The target was probable glutathione S-transferase 5 from Rhabditomorpha.

Target sequence: MVSYKLTYFNGRGAGEVSRQIFAYAGQQYEDNRVTQEQWPALKETCAAPFGQLPFLEVDGKKLAQSHAIARFLAREFKLNGKTAWEEAQVNSLADQYKDYSSEARPYFYAVMGFGPGDVETLKKDIFLPAFEKFYGFLVNFLKASGSGFLVGDSLTWIDLAIAQHSADLIAKGGDFSKFPELKAHAEKIQAIPQIKKWIETRPVTPF

Starting minibinder sequence: ESEPEIAARALLGIIKLHGNEEAVLQMFFPSPEVREKFREKAKGLKPYSRKELQEKIKKFPTPGDLYKAVKKFLDQ

Predicted structure:
């Protein structure tokens, strides 16, 4: 019996995709949520391989980086595509999602109240150009697959990550009128019974 | 205005932005007693508006920096 412990902050962020992989698989794990009070002491113990969260412990062995964790779990639970080519496409989307997230990060931090800058200026100059570019690419992936999933004809971990991001944007009043396909995608993915149950029972956090 | 007070008002501003005090406080403090101490000690402080927060948050480059300053506020 494999022991899993995921350590991340008390929020969705970069930890949420791994939690949803566990929920989809019906896999028991320890959801170890760390507060800002607890993090400095944990960091000083060198428990986190790169001094950042998340990290995963698998029978005590540590793996860091949220996308590496997601890929590892997705391979174990068959959420990494049906072929090597599909897996490569999932990884390509994941890399592009990371690029988008980095471009938009000043906006997200300002919206959360943890970063400086005028939210409307950051939305116009930073977020909307990055969002429209990335979501335009996502529409092309949905068209190419024709399945309602981003890659191939089955659920992969990148569907979980992007659906949660879309849902977060919509909940904060994001305008998806240009990307109705991605709104529909988020609704489809988050209606999956095990994902829906997780969303309904997970800790309530502001982000 | 002292840095600990600025930090407390910034946290109140973040709470106001999200509309869920308990959820925001749980990101910072695992203890219900500490969260209640913050509520009592911050009673009467005015949350920064979004515009004020944009400038004041520069003093706390990370959420951890904000936490440290709020901790000082609680210990005063």

All structures and binding effects here were model predictions, so experiments might show something different.

## Candidate 1: F28K/P63E/K71H

As a variant of the starting design, which served as the first template, F28K/P63E/K71H was predicted to be a far weaker binder. Binder residues F28 and P63 had both rested against target Q36 and F114, whereas K71 had no consistent partner. The variant could not be placed reliably on the target. Charged groups beside the target's F114 ring may have been costly, but the three effects could not be separated.

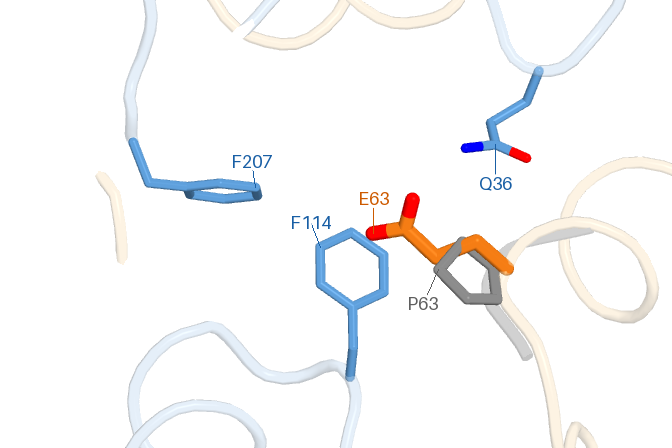
P63E, overlaid on the template's pose, with the old side chain in gray, the new one in orange and target Q36, F114 and F207 in blue. The close-ups each come from a single predicted structure, whose polar contacts are dashed; a bond that most other predictions lack is treated as absent in the text.

## Candidate 2: H18Y

With H18Y, the complex was predicted to form far less readily. In helix 1 of the binder, H18 had hydrogen-bonded to the backbone of target M112 and lain against M112, P206 and F207. With tyrosine, no dependable binding arrangement emerged. Its hydroxyl group lies farther out than the nitrogens of histidine, so it probably could not make the same bond without crowding the site.

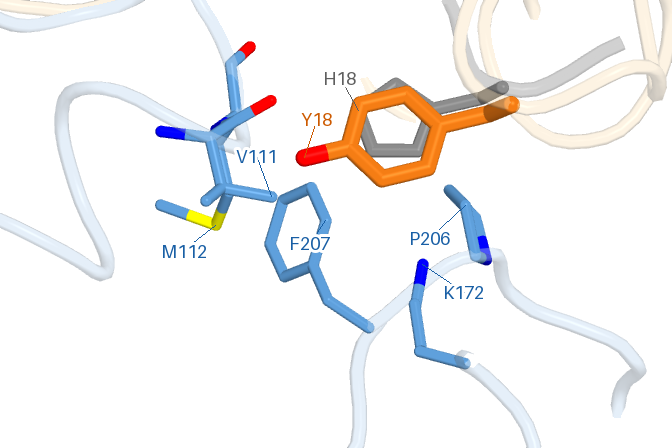
H18Y with target V111, M112, K172, P206 and F207.

## Candidate 3: H18N/Q26S/V34T

Predicted binding strength was higher for H18N/Q26S/V34T than for the template. Binder N18 kept the hydrogen bond to the target's M112 backbone and the contacts with P206 and F207, although it no longer packed against M112. In helix 2, S26 only grazed target N10 and T35, as glutamine had, and position 26 thus stayed peripheral. Position 34, in helix 3, made no lasting contact before or after.

Asparagine offers a hydrogen-bond donor on a compact side chain, which may have suited the site, but no candidate tested it alone. All three substitutions were carried into the new template.

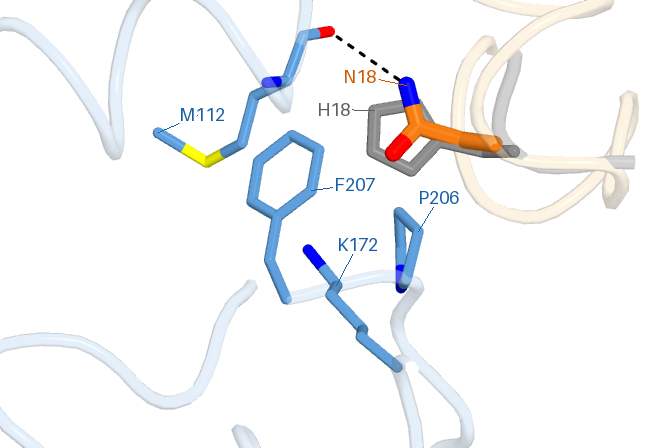
H18N with target M112, K172, P206 and F207.

## Candidate 4: I14A

Compared with the template, the I14A variant was expected to bind far more weakly. I14, in binder helix 1, had covered G113 and F114 in a target loop, and the alanine variant had no reliable placement. Glycine leaves the backbone open to a neighbor's side chain, and a lone methyl group was probably too short to cover that surface and the adjacent ring.

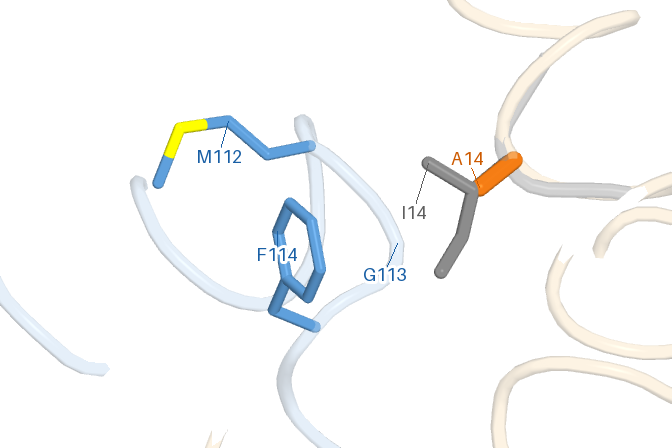
I14A, overlaid on the template's pose, beside target M112, G113 and F114.

## Candidate 5: I57V

I57V was predicted to be a weaker binder than the template. From binder helix 4, both isoleucine and valine touched target F114, G115 and P116, so the contacts alone did not explain the loss. Valine, one carbon smaller, may have filled the same space less snugly.

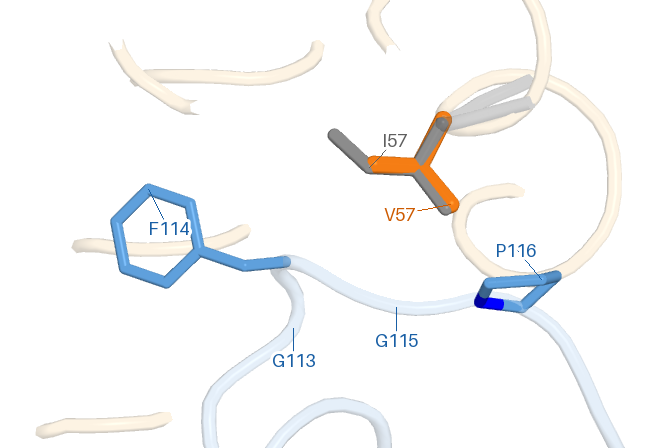
I57V against target G113, F114, G115 and P116.

## Candidate 6: R50I

Upon the R50I substitution, the modelled complex formed far less readily. R50, in binder helix 4, had hydrogen-bonded to the backbone of target A110 and V111 while leaning on V119. The variant's position on the target was uncertain. Arginine can present donors to backbone carbonyls at the end of a long arm, and isoleucine has neither the donors nor the reach, a likely reason for the loss.

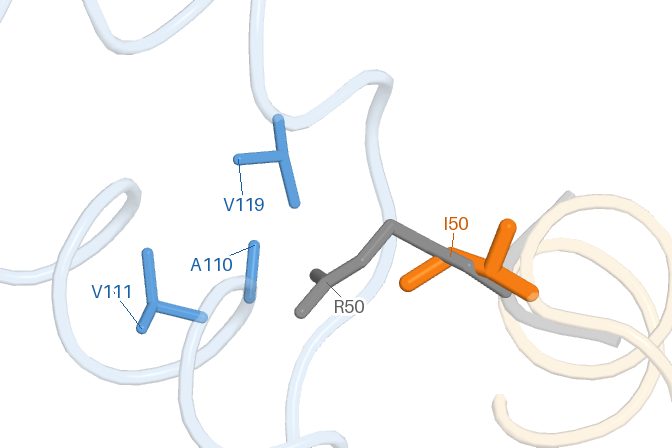
R50I near target A110, V111 and V119.

## Candidate 7: M27F

Computed binding strength was higher for M27F than for the template. In binder helix 2, methionine had contacted target F114, P206 and F207. Phenylalanine gave up P206, kept F114 and F207, and added packing against F9 and Q36, while the main-chain hydrogen bond to Q36 persisted. A rigid aromatic ring appeared well suited to this cluster of target phenylalanines. M27F joined the template.

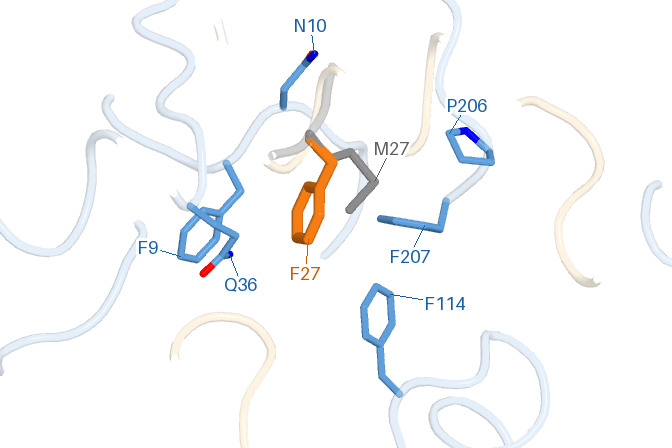
M27F among target F9, Q36, F114, P206 and F207.

## Candidate 8: F28D

Set against the template, the F28D variant was predicted to bind far more weakly. F28, in binder helix 2, had packed against target Q36 and F114 and made backbone hydrogen bonds with T35 and E37. Aspartate instead touched T35 and Q36 and bonded to the Q36 backbone, leaving F114 behind.

The disturbance spread. Binder F27 lost both its contact with target F114 and its main-chain bond with Q36, and binder N18 parted from target F207. New contacts with target N10 and T205 evidently did not compensate, suggesting that the ring at position 28 also held its neighbors in place.

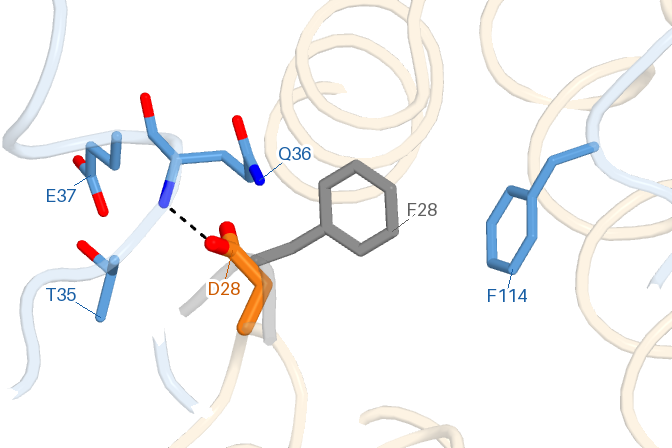
F28D with target T35, Q36, E37 and F114.

## Candidate 9: A23M

As a variant of the template, A23M was a far weaker predicted binder. Alanine, in binder helix 2, had touched target P206, and methionine extended this to V204 and T205. Broader contact was therefore no guarantee of a better design. The contacts did not reveal the cause, although a long, flexible side chain may have been costly to accommodate there.

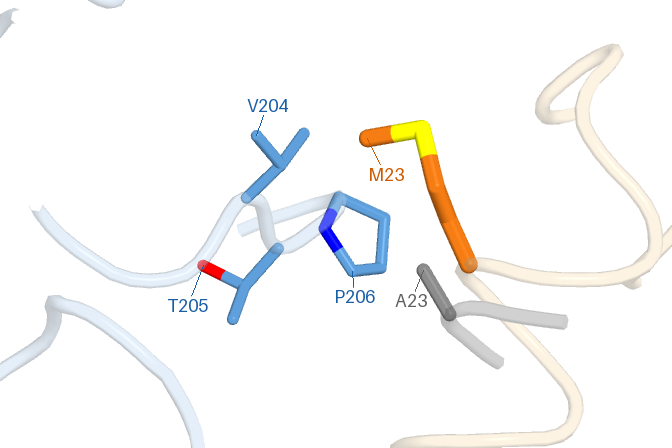
A23M beside target V204, T205 and P206.

## Candidate 10: F27W

With F27W, the complex was expected to form far less readily. The binder's tryptophan retained target Q36, F114 and F207 and the main-chain bond, but exchanged F9 for N10. Binder Q54 also gained a hydrogen bond to the backbone of target G117. The larger ring may have fitted the aromatic cluster less well, at least with the rest of this template unchanged.

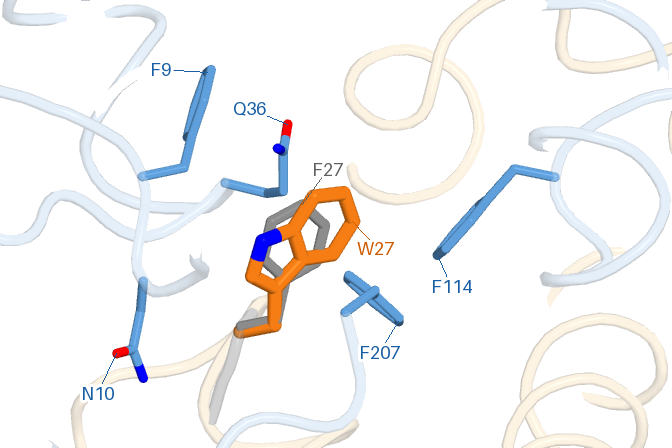
F27W among target F9, N10, Q36, F114 and F207.

## Candidate 11: K58F

Predicted binding strength was lower for K58F than for the template. K58, in binder helix 4, had lain against target P116, whereas phenylalanine only brushed it. Aromatic rings often stack well on proline, but here the flexible hydrocarbon stem of lysine apparently reached it more easily.

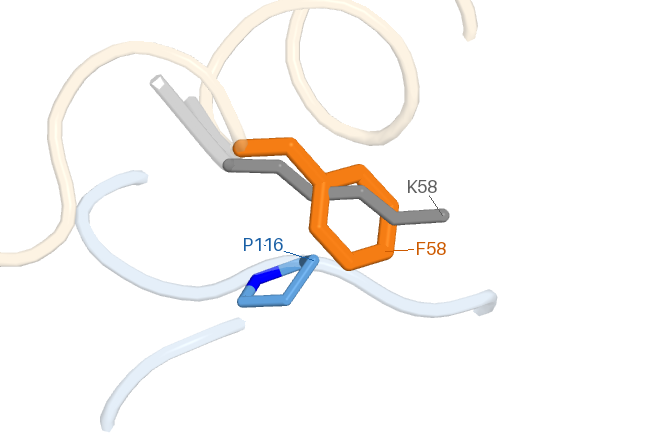
K58F next to target P116.

## Candidate 12: I14V/F27W/Y67A

The I14V/F27W/Y67A variant and the template were predicted to bind about equally well. Binder V14 kept target F114 but lost G113, and W27 again touched target N10 in place of F9. In helix 5, A67 still met target Q36 and E37. Elsewhere, binder K71 formed a salt bridge with target E37, and binder A23 and S26 engaged target T205 and N10, respectively, while helix 4 gave up contacts with target G115, P116 and D118.

Since F27W alone had fared so poorly, one or both of its companions seemed to offset it, perhaps by letting the binder shift around the larger ring. The template was left unchanged.

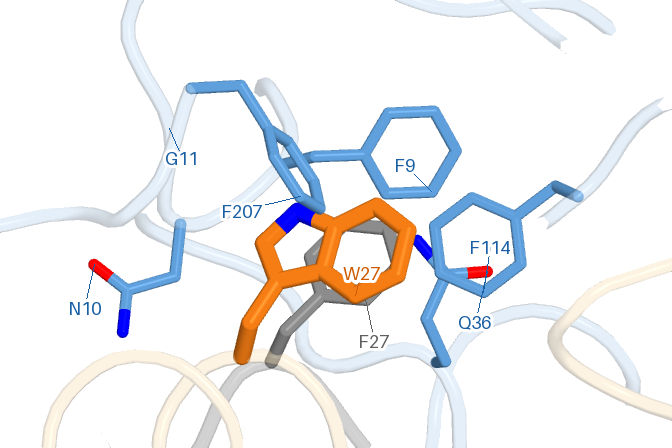
F27W in the triple variant, with target F9, N10, G11, Q36, F114 and F207.

## Candidate 13: I57Y

I57Y was modelled as a far weaker binder than the template. Tyrosine kept target F114 and G115 but lost P116. Binder A23, F27 and R50 also lost their packing against target P206, F114 and V119, respectively, as though the ring had wedged the partners apart. Together with I57V, this suggested a narrow size preference centered on isoleucine.

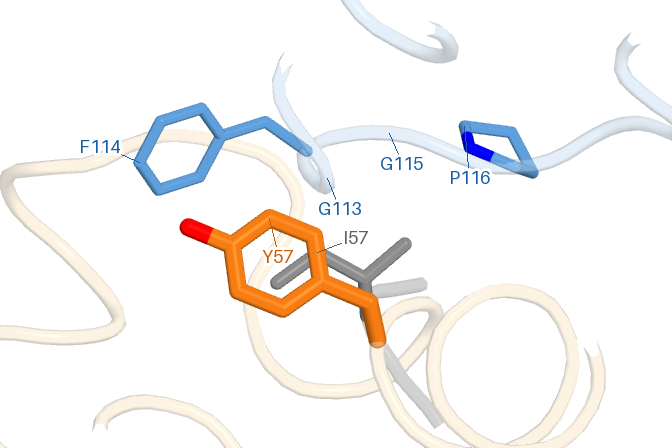
I57Y against target G113, F114, G115 and P116.

## Candidate 14: F27Q

After the F27Q substitution, the predicted complex formed far less readily. Binder F27 had sat among target F9, Q36, F114 and F207, and with glutamine no trustworthy arrangement was found. Glutamine is close in size to the original methionine, which had supported a defined interface, so its polar amide was the likelier problem in these largely nonpolar surroundings.

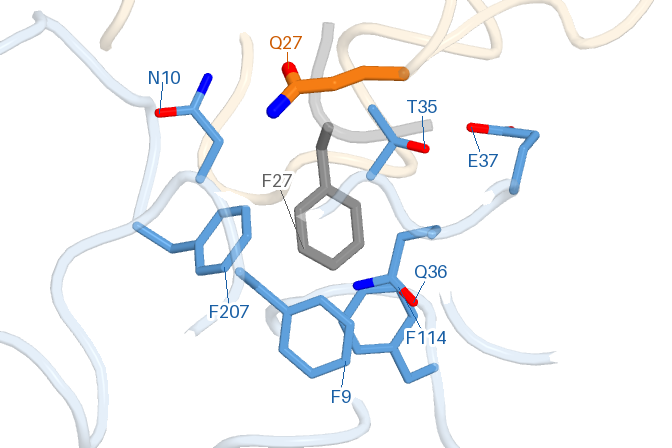
F27Q among target F9, N10, Q36, F114 and F207.

## Candidate 15: P30A

Computed binding strength for P30A exceeded that of the template. In the binder loop after helix 2, proline had rested against target T35, E37 and Q38. Alanine kept the packing against Q38 and made a backbone hydrogen bond to E37. Replacing proline frees a backbone NH and relaxes the chain's geometry, and either effect could have allowed the new bond. P30A was carried forward.

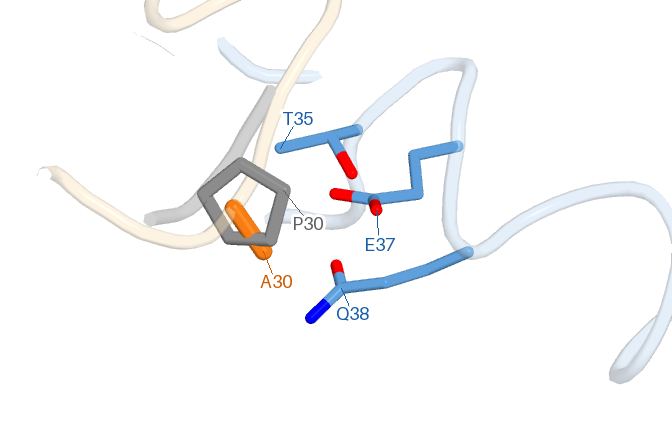
P30A beside target T35, E37 and Q38.

## Candidate 16: Q54F

Relative to the template, the Q54F variant was expected to bind more weakly. In binder helix 4, phenylalanine kept glutamine's contacts with target G117 and D118 and added V119. However, binder R50, one turn away, lost its hydrogen bonds to the backbone of target A110 and V111. The ring probably displaced the arginine, a reading consistent with the cost of R50I.

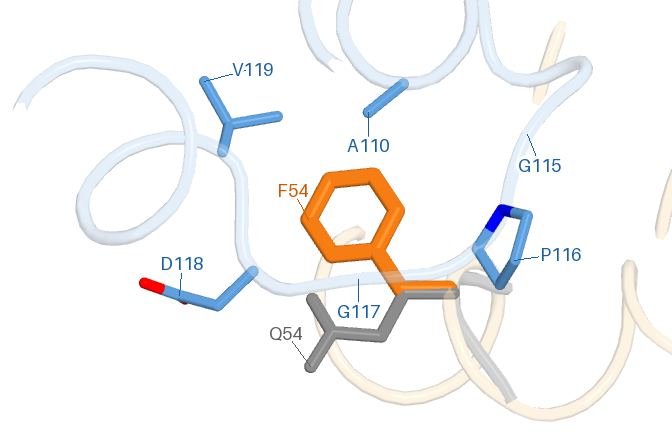
Q54F near target A110, G117, D118 and V119.

## Candidate 17: N20T/F29P/Y67K

As a variant of the template, N20T/F29P/Y67K was predicted to be a far weaker binder. In the binder's loops, N20 had only skimmed target V204, and F29 target T35 and E37, while Y67 in helix 5 had packed against target Q36 and E37. The variant could not be positioned with confidence. Proline may have distorted the backbone between binder residues 28 and 30, both hydrogen-bonded to the target, but no single substitution could be blamed.

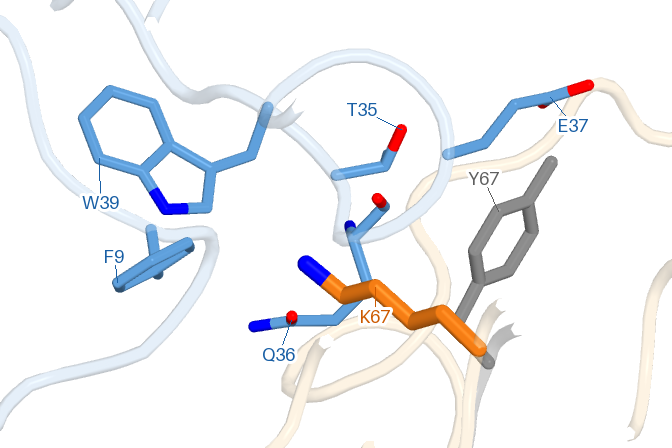
Y67K, overlaid on the template's pose, with target F9, T35, Q36, E37 and W39.

## The final design

The best design was candidate 15, which carried H18N/Q26S/M27F/P30A/V34T. It was predicted to bind far better than the starting design, through a confidently modelled interface.

Final sequence: ESEPEIAARALLGIIKLNGNEEAVLSFFFASPETREKFREKAKGLKPYSRKELQEKIKKFPTPGDLYKAVKKFLDQ

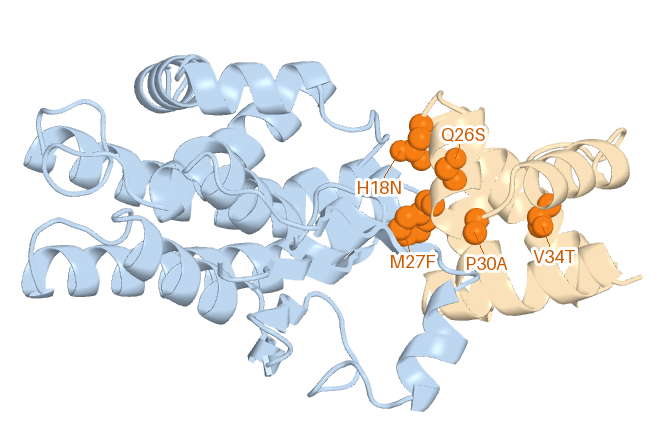
The final complex, with the target in pale blue, the binder in pale orange and the side chains that differ from the start as orange spheres.

## What the target favored

The predictions favored a binder that surrounded target F114 with nonpolar side chains of well-matched size: phenylalanine at binder positions 27 and 28, and isoleucine at 14 and 57, with P63 alongside. Around this core, they favored hydrogen bonds to the target backbone from a compact polar residue at 18 and arginine at 50. The binder's main chain at 27, 28 and 30 secured target Q36 and E37, with alanine preferred to proline at 30. Binder A23, Q54 and K58 each did better than the bulkier nonpolar replacement tried.

The predictions argued against polar or charged side chains at binder positions 27 and 28, against trimming 14 to alanine or 57 to valine, and against removing or crowding R50. They also disfavored tyrosine at 18 or 57, and tolerated tryptophan at 27 only when smaller residues elsewhere accompanied it.